Engineer: The target is NTP pyrophosphohydrolase MazG putative catalytic core domain-containing protein.

Target sequence: MEYLIKHLDHTDRRIKKIAIHYGYDVESIKLVEEMSELTQAICKHRESKDKAKTLNNIKGEMADVYVVLEQMKYLLNISDEDIEELKEFKINRQLIRMKTEGKK

Starting minibinder: SPLSREKREIIRRHLKNILKNVRKTLKRIKRMIAKGGPEENKELRKFQKGQKKLYKAVQALLKKL

Predicted structure:
Amino acid sequence: MEYLIKHLDHTDRRIKKIAIHYGYDVESIKLVEEMSELTQAICKHRESKDKAKTLNNIKGEMADVYVVLEQMKYLLNISDEDIEELKEFKINRQLIRMKTEGKK
Amino acid sequence: SPLSREKREIIRRHLKNILKNVRKTLKRIKRMIAKGGPEENKELRKFQKGQKKLYKAVQALLKKL
């Protein structure tokens, strides 16, 4: 198990370096900030007449969120396997919900 | 607080940016609600409530800093 886990954990060394430098207290707030910037970008896109420009803005904010999420996984000791297992559960639950929504 | 002065100032800057973004988002939510139908507005009002709660929580964190 430990041998297999080691080969599955390929967190980018540069991301680890950033996470270690700032620490949990700083980076947890930065994640909230990046999520608020993504939130604003999505709302802006819904109102935008220039969908190509605002889509590019969303891509940028999504990338920021992805980077800080990887830092948080490292800082909180959350494995990719933990996340994947939960994603499978949540996806299947939503598919089941979709099957029942049409019956009412 | 065990945080260095430098890290505390970084956190302060992030918190202020969050407040700015939430204010902008709340303005856009009001415009979307004005144009929305009943089903969309149900979700938009949940979104609005969440953003107001976030604003208050961030203000409290900023005061403690």
């Amino acid at each position: 198990m430990e041998y297999l886990i080691k080969h599955l954990d390929h967190t980018d060394r540069r991301i680890k370096k950033i996470a270690i430098h700032y620490g949990y207290d700083v980076e947890s707030i930065k994640l909230v900030e990046e999520m608020s910037e993504l939130t604003q970008a999505i709302c802006k896109h819904r109102e935008s007449k220039d969908k190509a420009k605002t889509l590019n803005n969303i891509k940028g904010e999504m990338a920021d969120v992805y980077v800080v999420l990887e830092q948080m996984k490292y800082l909180l000791n959350i494995s990719d396997e933990d996340i994947e297992e939960l994603k499978e559960f949540k996806i299947n639950r939503q598919l089941i919900r979709m099957k029942t929504e049409g019956k009412k | 607080s065990p945080l260095s002065r430098e890290k505390r100032e970084i956190i302060r800057r992030h918190l202020k940016n969050i407040l700015k973004n939430v204010r902008k988002t709340l303005k856009r939510i009001k415009r979307m609600i004005a144009k929305g139908g009943p089903e969309e507005n149900k979700e938009l009002r949940k979104f609005q409530k969440g953003q107001k709660k976030l604003y208050k929580a961030v203000q409290a964190l900023l005061k403690k800093l």

All structures and outcomes here are computed predictions, plausible but not verified by measurement.

What does I10K+N21R do in the binder's first helix?

Analyst: Predicted affinity is lower, so the starting design remains the parent. Binder I10 rests against target Y22, and N21 hydrogen-bonds to target S36. The variant cannot be placed reliably, leaving the cause unclear.

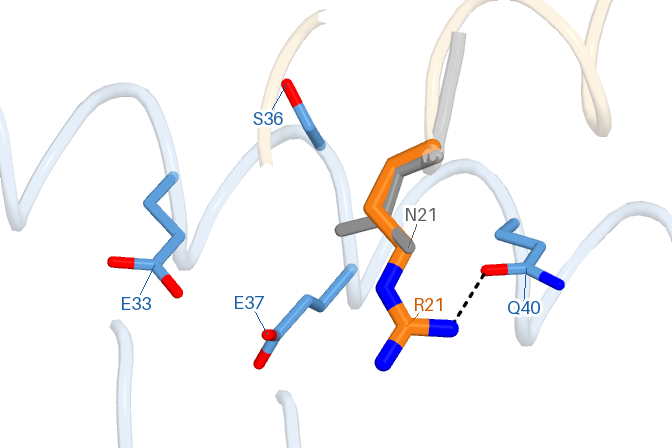
N21R near target S36 and E37, with the old side chain gray, the new one orange and target residues blue. In every panel, a dashed line is a polar contact in that particular model; the text goes by what most predictions agree on, which may be fewer bonds.

Engineer: What about N21L alone?

Analyst: Computed binding is about the same, and the parent stays. Leucine gives up the hydrogen bond but lies against target S36 and E37, while binder I10 and K24 lose contacts. The new packing may offset those losses.

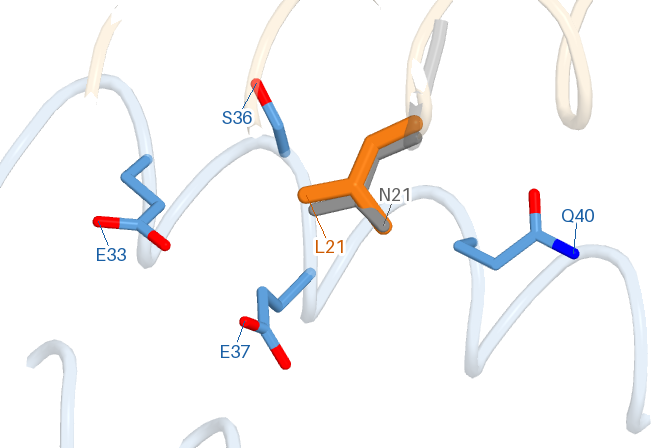
N21L beside target S36 and E37.

Engineer: And L3Y+I18L?

Analyst: The pair is expected to reduce affinity and is dropped. L3, in a binder loop, touches target D25, while I18 in the first helix meets target V32 and E33. No dependable structure emerges to show which replacement fits poorly.

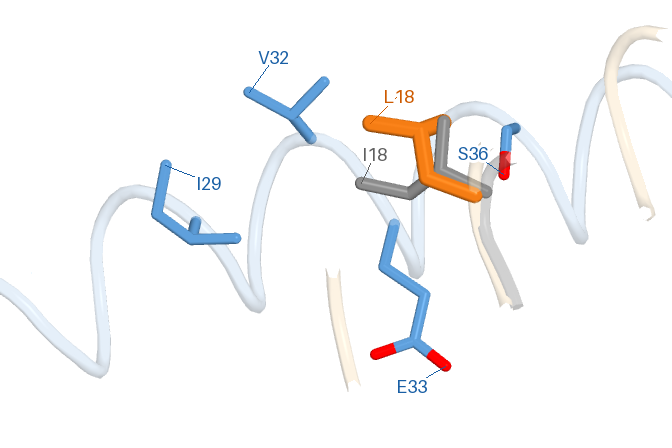
I18L beside target V32 and E33.

Engineer: How does N21T+F47V fare?

Analyst: Predicted affinity is essentially unchanged, so neither is kept. Threonine trades the hydrogen bond for packing against target S36, E37 and Q40. In the binder's second helix, the smaller valine loses phenylalanine's contacts with target T39 and C43.

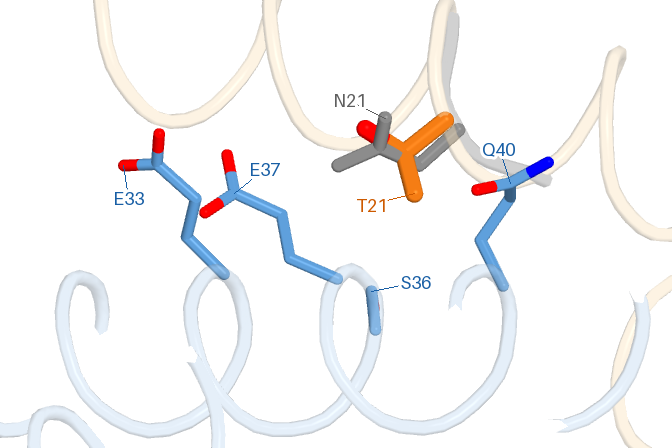
N21T near target S36, E37 and Q40.

Engineer: What happens with H14K+R28I?

Analyst: Computed binding goes up, making this the parent. In the first helix, lysine replaces histidine's hydrogen bond to target E33 with a salt bridge and also reaches target I29. Isoleucine keeps arginine's packing against target C43, K44 and E47, losing a salt bridge to E47 but removing a positive charge beside K44. Either change could explain the gain.

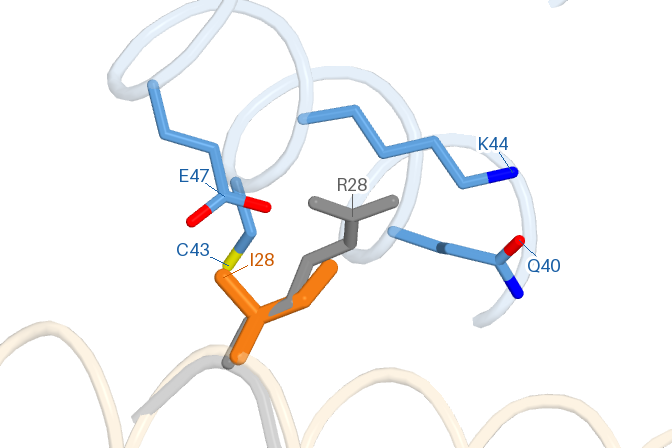
R28I against target C43, K44 and E47.

Engineer: And K7R+I11L?

Analyst: Predicted affinity is much lower, and the parent stands. Binder K7 hydrogen-bonds to the backbone of target Y22, and I11 sits against target D25 and V26. The variant has no trustworthy placement, but this end of the helix may be sensitive to shape.

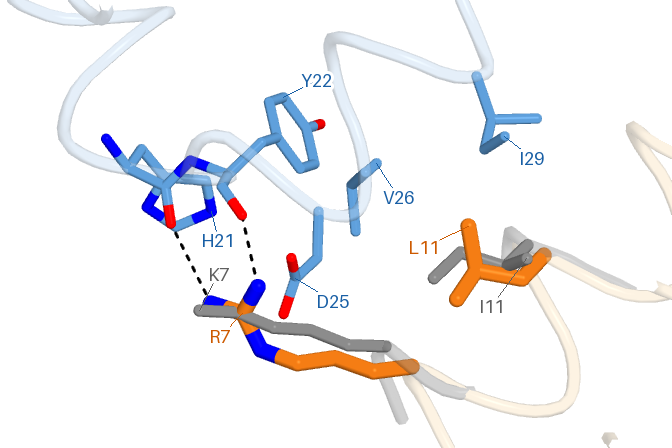
K7R+I11L near target Y22, D25 and V26.

Engineer: What does N17D+N21D do?

Analyst: It is predicted to weaken binding greatly and is discarded. In the parent, N17 hydrogen-bonds to target E33 and E37, and N21 to target S36 and Q40. The aspartates keep only the Q40 hydrogen bond and put negative charges beside both glutamates, so repulsion is a likely cause.

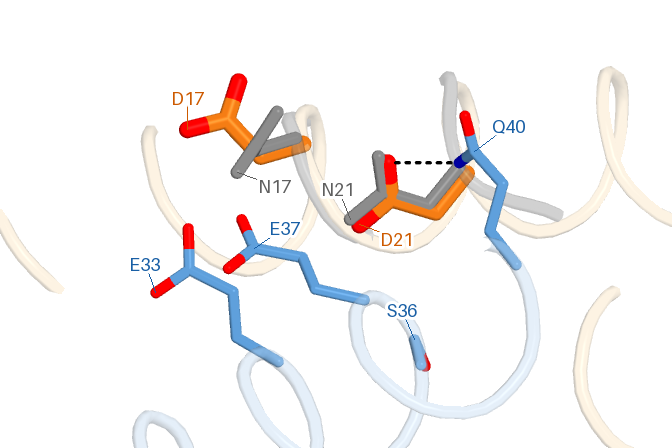
N17D+N21D facing target E33, S36, E37 and Q40.

Engineer: How about I11K?

Analyst: Computed binding goes down, so isoleucine stays. Lysine gains a salt bridge to target D25 and touches target I29, but binder L3, I28 and M32 each lose a contact. The new charge pair apparently fails to pay for the altered fit.

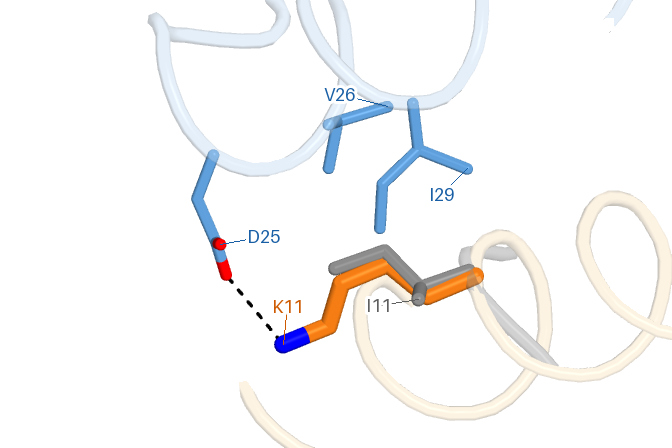
I11K beside target D25, V26 and I29.

Engineer: And E40D+Q51E, in the second helix?

Analyst: This pair is expected to enhance affinity and is carried forward. Binder position 40 has no stable target contact before or after, and position 51 only grazes target T39. The contacts do not explain the gain.

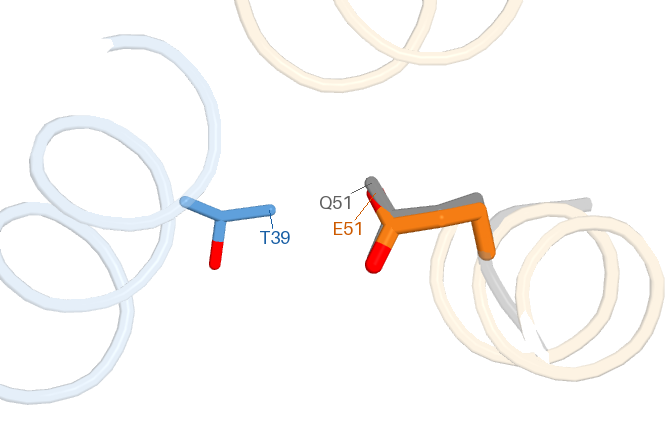
Q51E near target T39.

Engineer: What does I11L do by itself?

Analyst: Predicted affinity is lower, and the change is dropped. Leucine keeps target V26 but shifts from D25 to I29, which binder K14 stops touching. Isoleucine's branching probably fits better. The larger loss with K7R+I11L suggests K7R also hurts, though the parents differ.

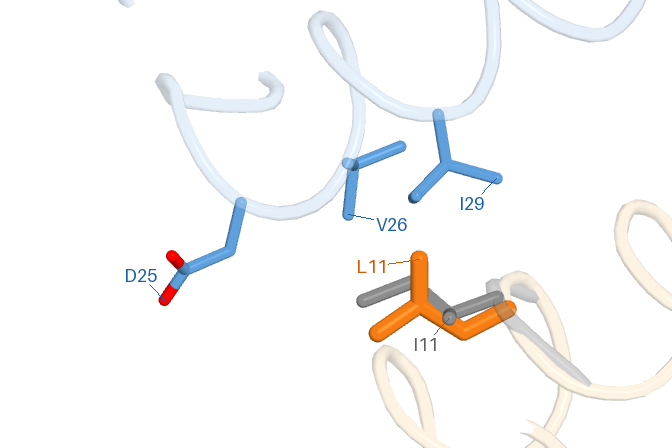
I11L near target D25, V26 and I29.

Engineer: What about L3F+I28L?

Analyst: It is predicted to weaken binding, so the parent holds. Phenylalanine still touches target D25, but leucine retains only target C43, losing K44 and E47. Binder K7 also loses its hydrogen bond. Either end of the interface could be responsible.

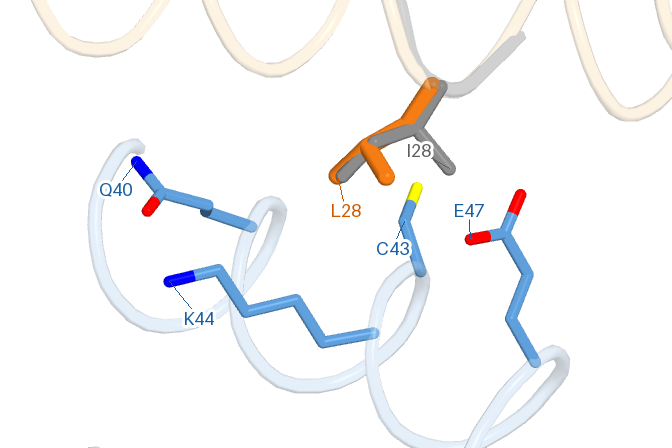
I28L beside target C43, K44 and E47.

Engineer: And I11H+K14N?

Analyst: Computed binding goes down sharply, and neither is kept. Histidine leaves target D25 and V26 for I29. The short, neutral asparagine touches target E33 without a salt bridge, and binder K7 moves its hydrogen bond from target Y22 to H21. Lost packing and charge pairing may both matter.

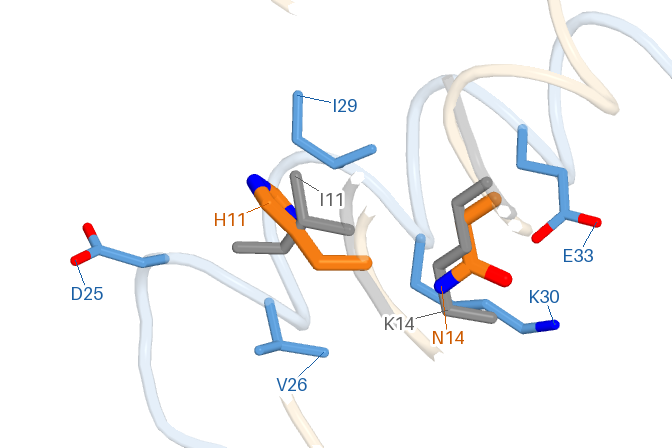
I11H+K14N near target D25, V26, I29 and E33.

Engineer: How does the M32I+E39A trial turn out?

Analyst: It is expected to reduce affinity and is set aside. Late in the first helix, isoleucine keeps methionine's contact with target R46 but exchanges C43 for E47. Binder position 39 has no lasting contact either way, though an indirect effect remains possible.

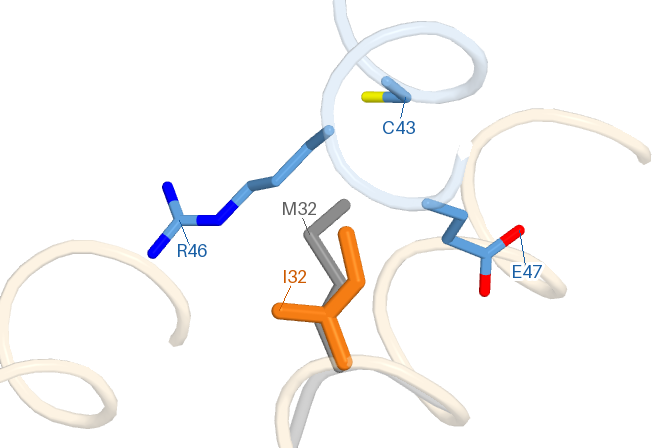
M32I near target C43, R46 and E47.

Engineer: And K24E+M32L?

Analyst: Predicted affinity is higher, and this becomes the parent. Binder K24 lies against target Q40, which glutamate only brushes. Leucine keeps target R46 and loses C43. These contacts offer no clear explanation, although glutamate might stabilize a helix crowded with positive charges.

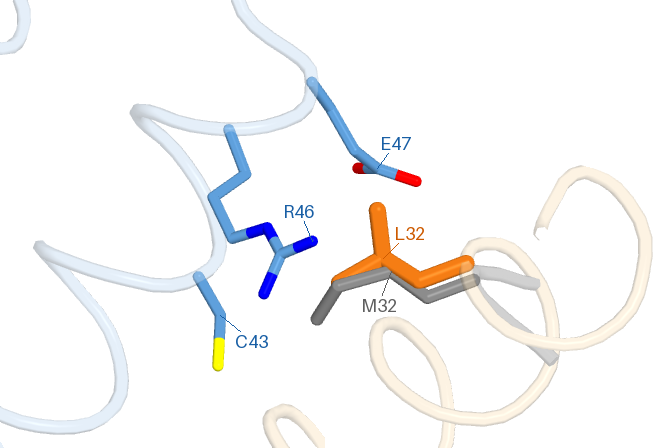
M32L beside target C43 and R46.

Engineer: What does L32Q+F47W do?

Analyst: Computed binding goes far down, so the parent stays. Glutamine hydrogen-bonds to target R46 and the backbone of C43, while tryptophan reaches target R46 as well as T39 and C43. The added contacts may not repay the cost of burying a polar group or accommodating a larger ring.

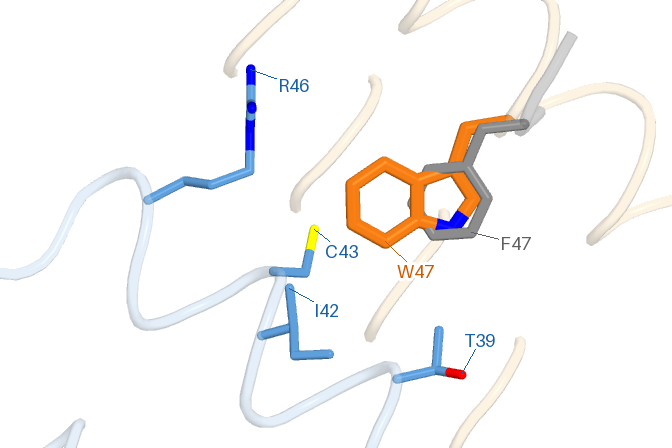
F47W near target T39, C43 and R46.

Engineer: And F47V alone?

Analyst: It is predicted to strengthen binding and joins the parent. Valine gives up target T39 and C43, while binder N21 gains a backbone hydrogen bond with target Q40. Removing the ring may let the first helix settle. The neutral result of N21T+F47V could reflect N21T or the earlier parent.

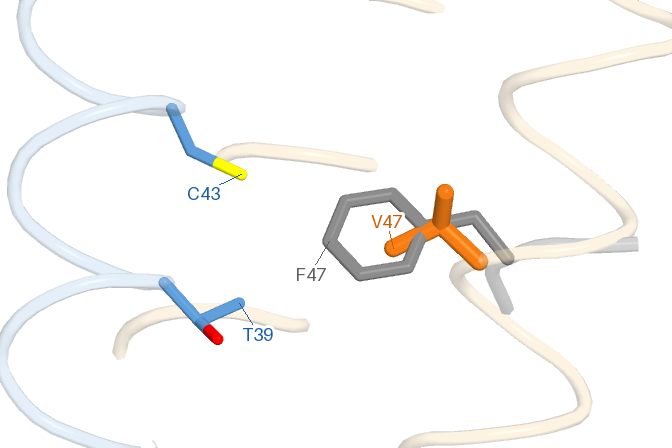
F47V near target T39 and C43.

Engineer: What about I11R+L32Y?

Analyst: Predicted affinity is far lower, and both are discarded. Binder I11 meets target D25 and V26, and L32 meets target R46 and E47. Larger side chains may crowd these sites, but the modelled arrangement is too uncertain to tell.

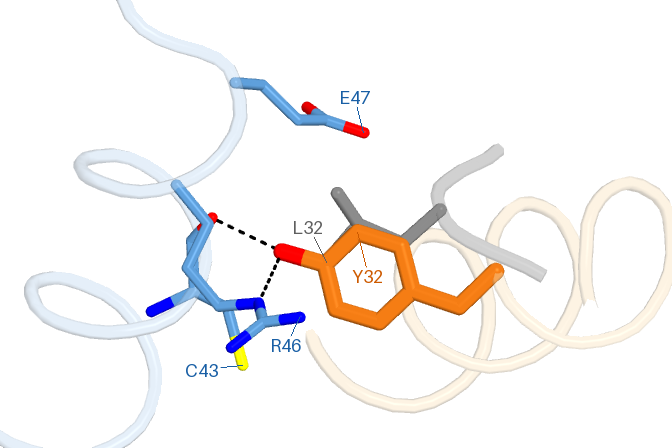
L32Y beside target R46 and E47.

Engineer: And L32N+L44N?

Analyst: This is expected to reduce affinity greatly and is not kept. Binder N32 only skims target R46 and E47, where leucine packs. Binder position 44 hardly reaches the target either way. Asparagine is more polar and less helix-friendly than leucine, so the binder's fold may also suffer.

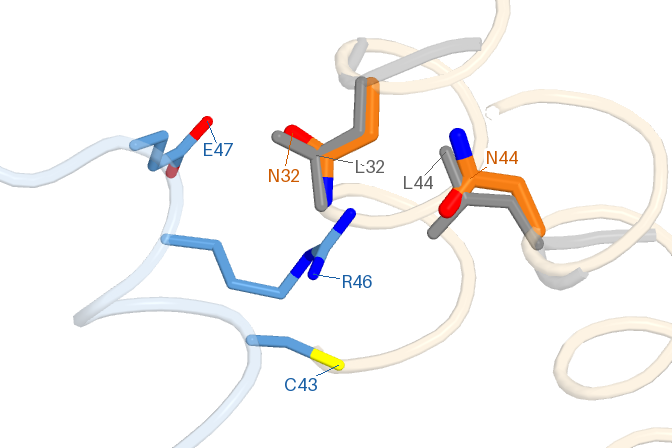
L32N+L44N near target C43, R46 and E47.

Engineer: How does K14W fare?

Analyst: Computed binding goes down steeply, so lysine stays. Tryptophan still lies against target K30 and E33 but loses the salt bridge and the contact with target I29. This site appears to prefer a flexible chain with a positive tip.

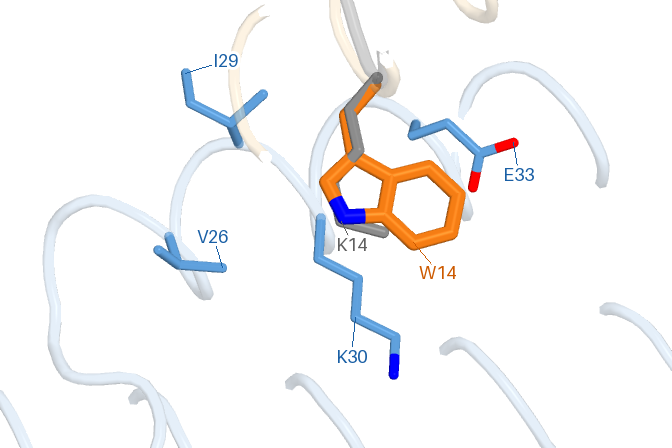
K14W beside target I29, K30 and E33.

Engineer: Which design is best overall?

Analyst: The one carrying H14K+K24E+R28I+M32L+E40D+F47V+Q51E, whose predicted affinity is much higher than the starting design's.

Its sequence: SPLSREKREIIRRKLKNILKNVRETLKIIKRLIAKGGPEDNKELRKVQKGEKKLYKAVQALLKKL

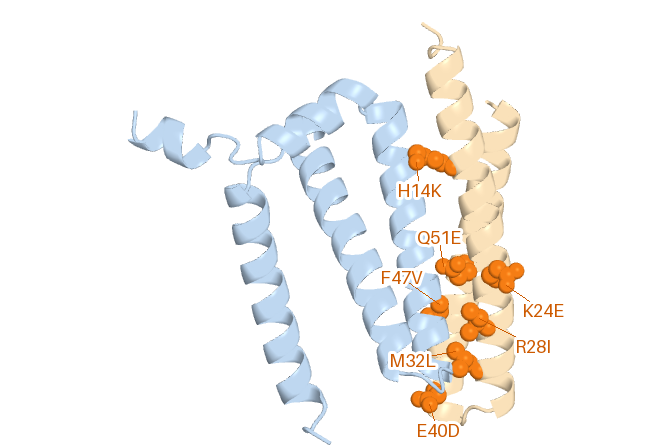
The final complex, with the target pale blue, the binder pale orange and side chains that differ from the start as orange spheres.

Engineer: What does this target want from a binder?

Analyst: The predictions favor an interface carried by the binder's first helix. At one end, K7 bonds to the backbone of target Y22, and isoleucine at 11 fits target D25 and V26. In the middle, lysine at 14 pairs with target E33, L15 and I18 cover target I29 and V32, and neutral asparagines at 17 and 21 hydrogen-bond along the stretch from target E33 to Q40. At the other end, binder I28 and L32 supply aliphatic packing across target C43, K44, R46 and E47, while binder R31 forms a salt bridge to that glutamate. In this setting, a small valine is preferred at binder position 47.

The predictions disfavor leucine or lysine at binder position 11 and tryptophan at 14. Paired changes also argue, less specifically, against acids at 17 and 21 and polar or aromatic replacements at 32. Extra contacts alone are a poor guide to higher predicted affinity.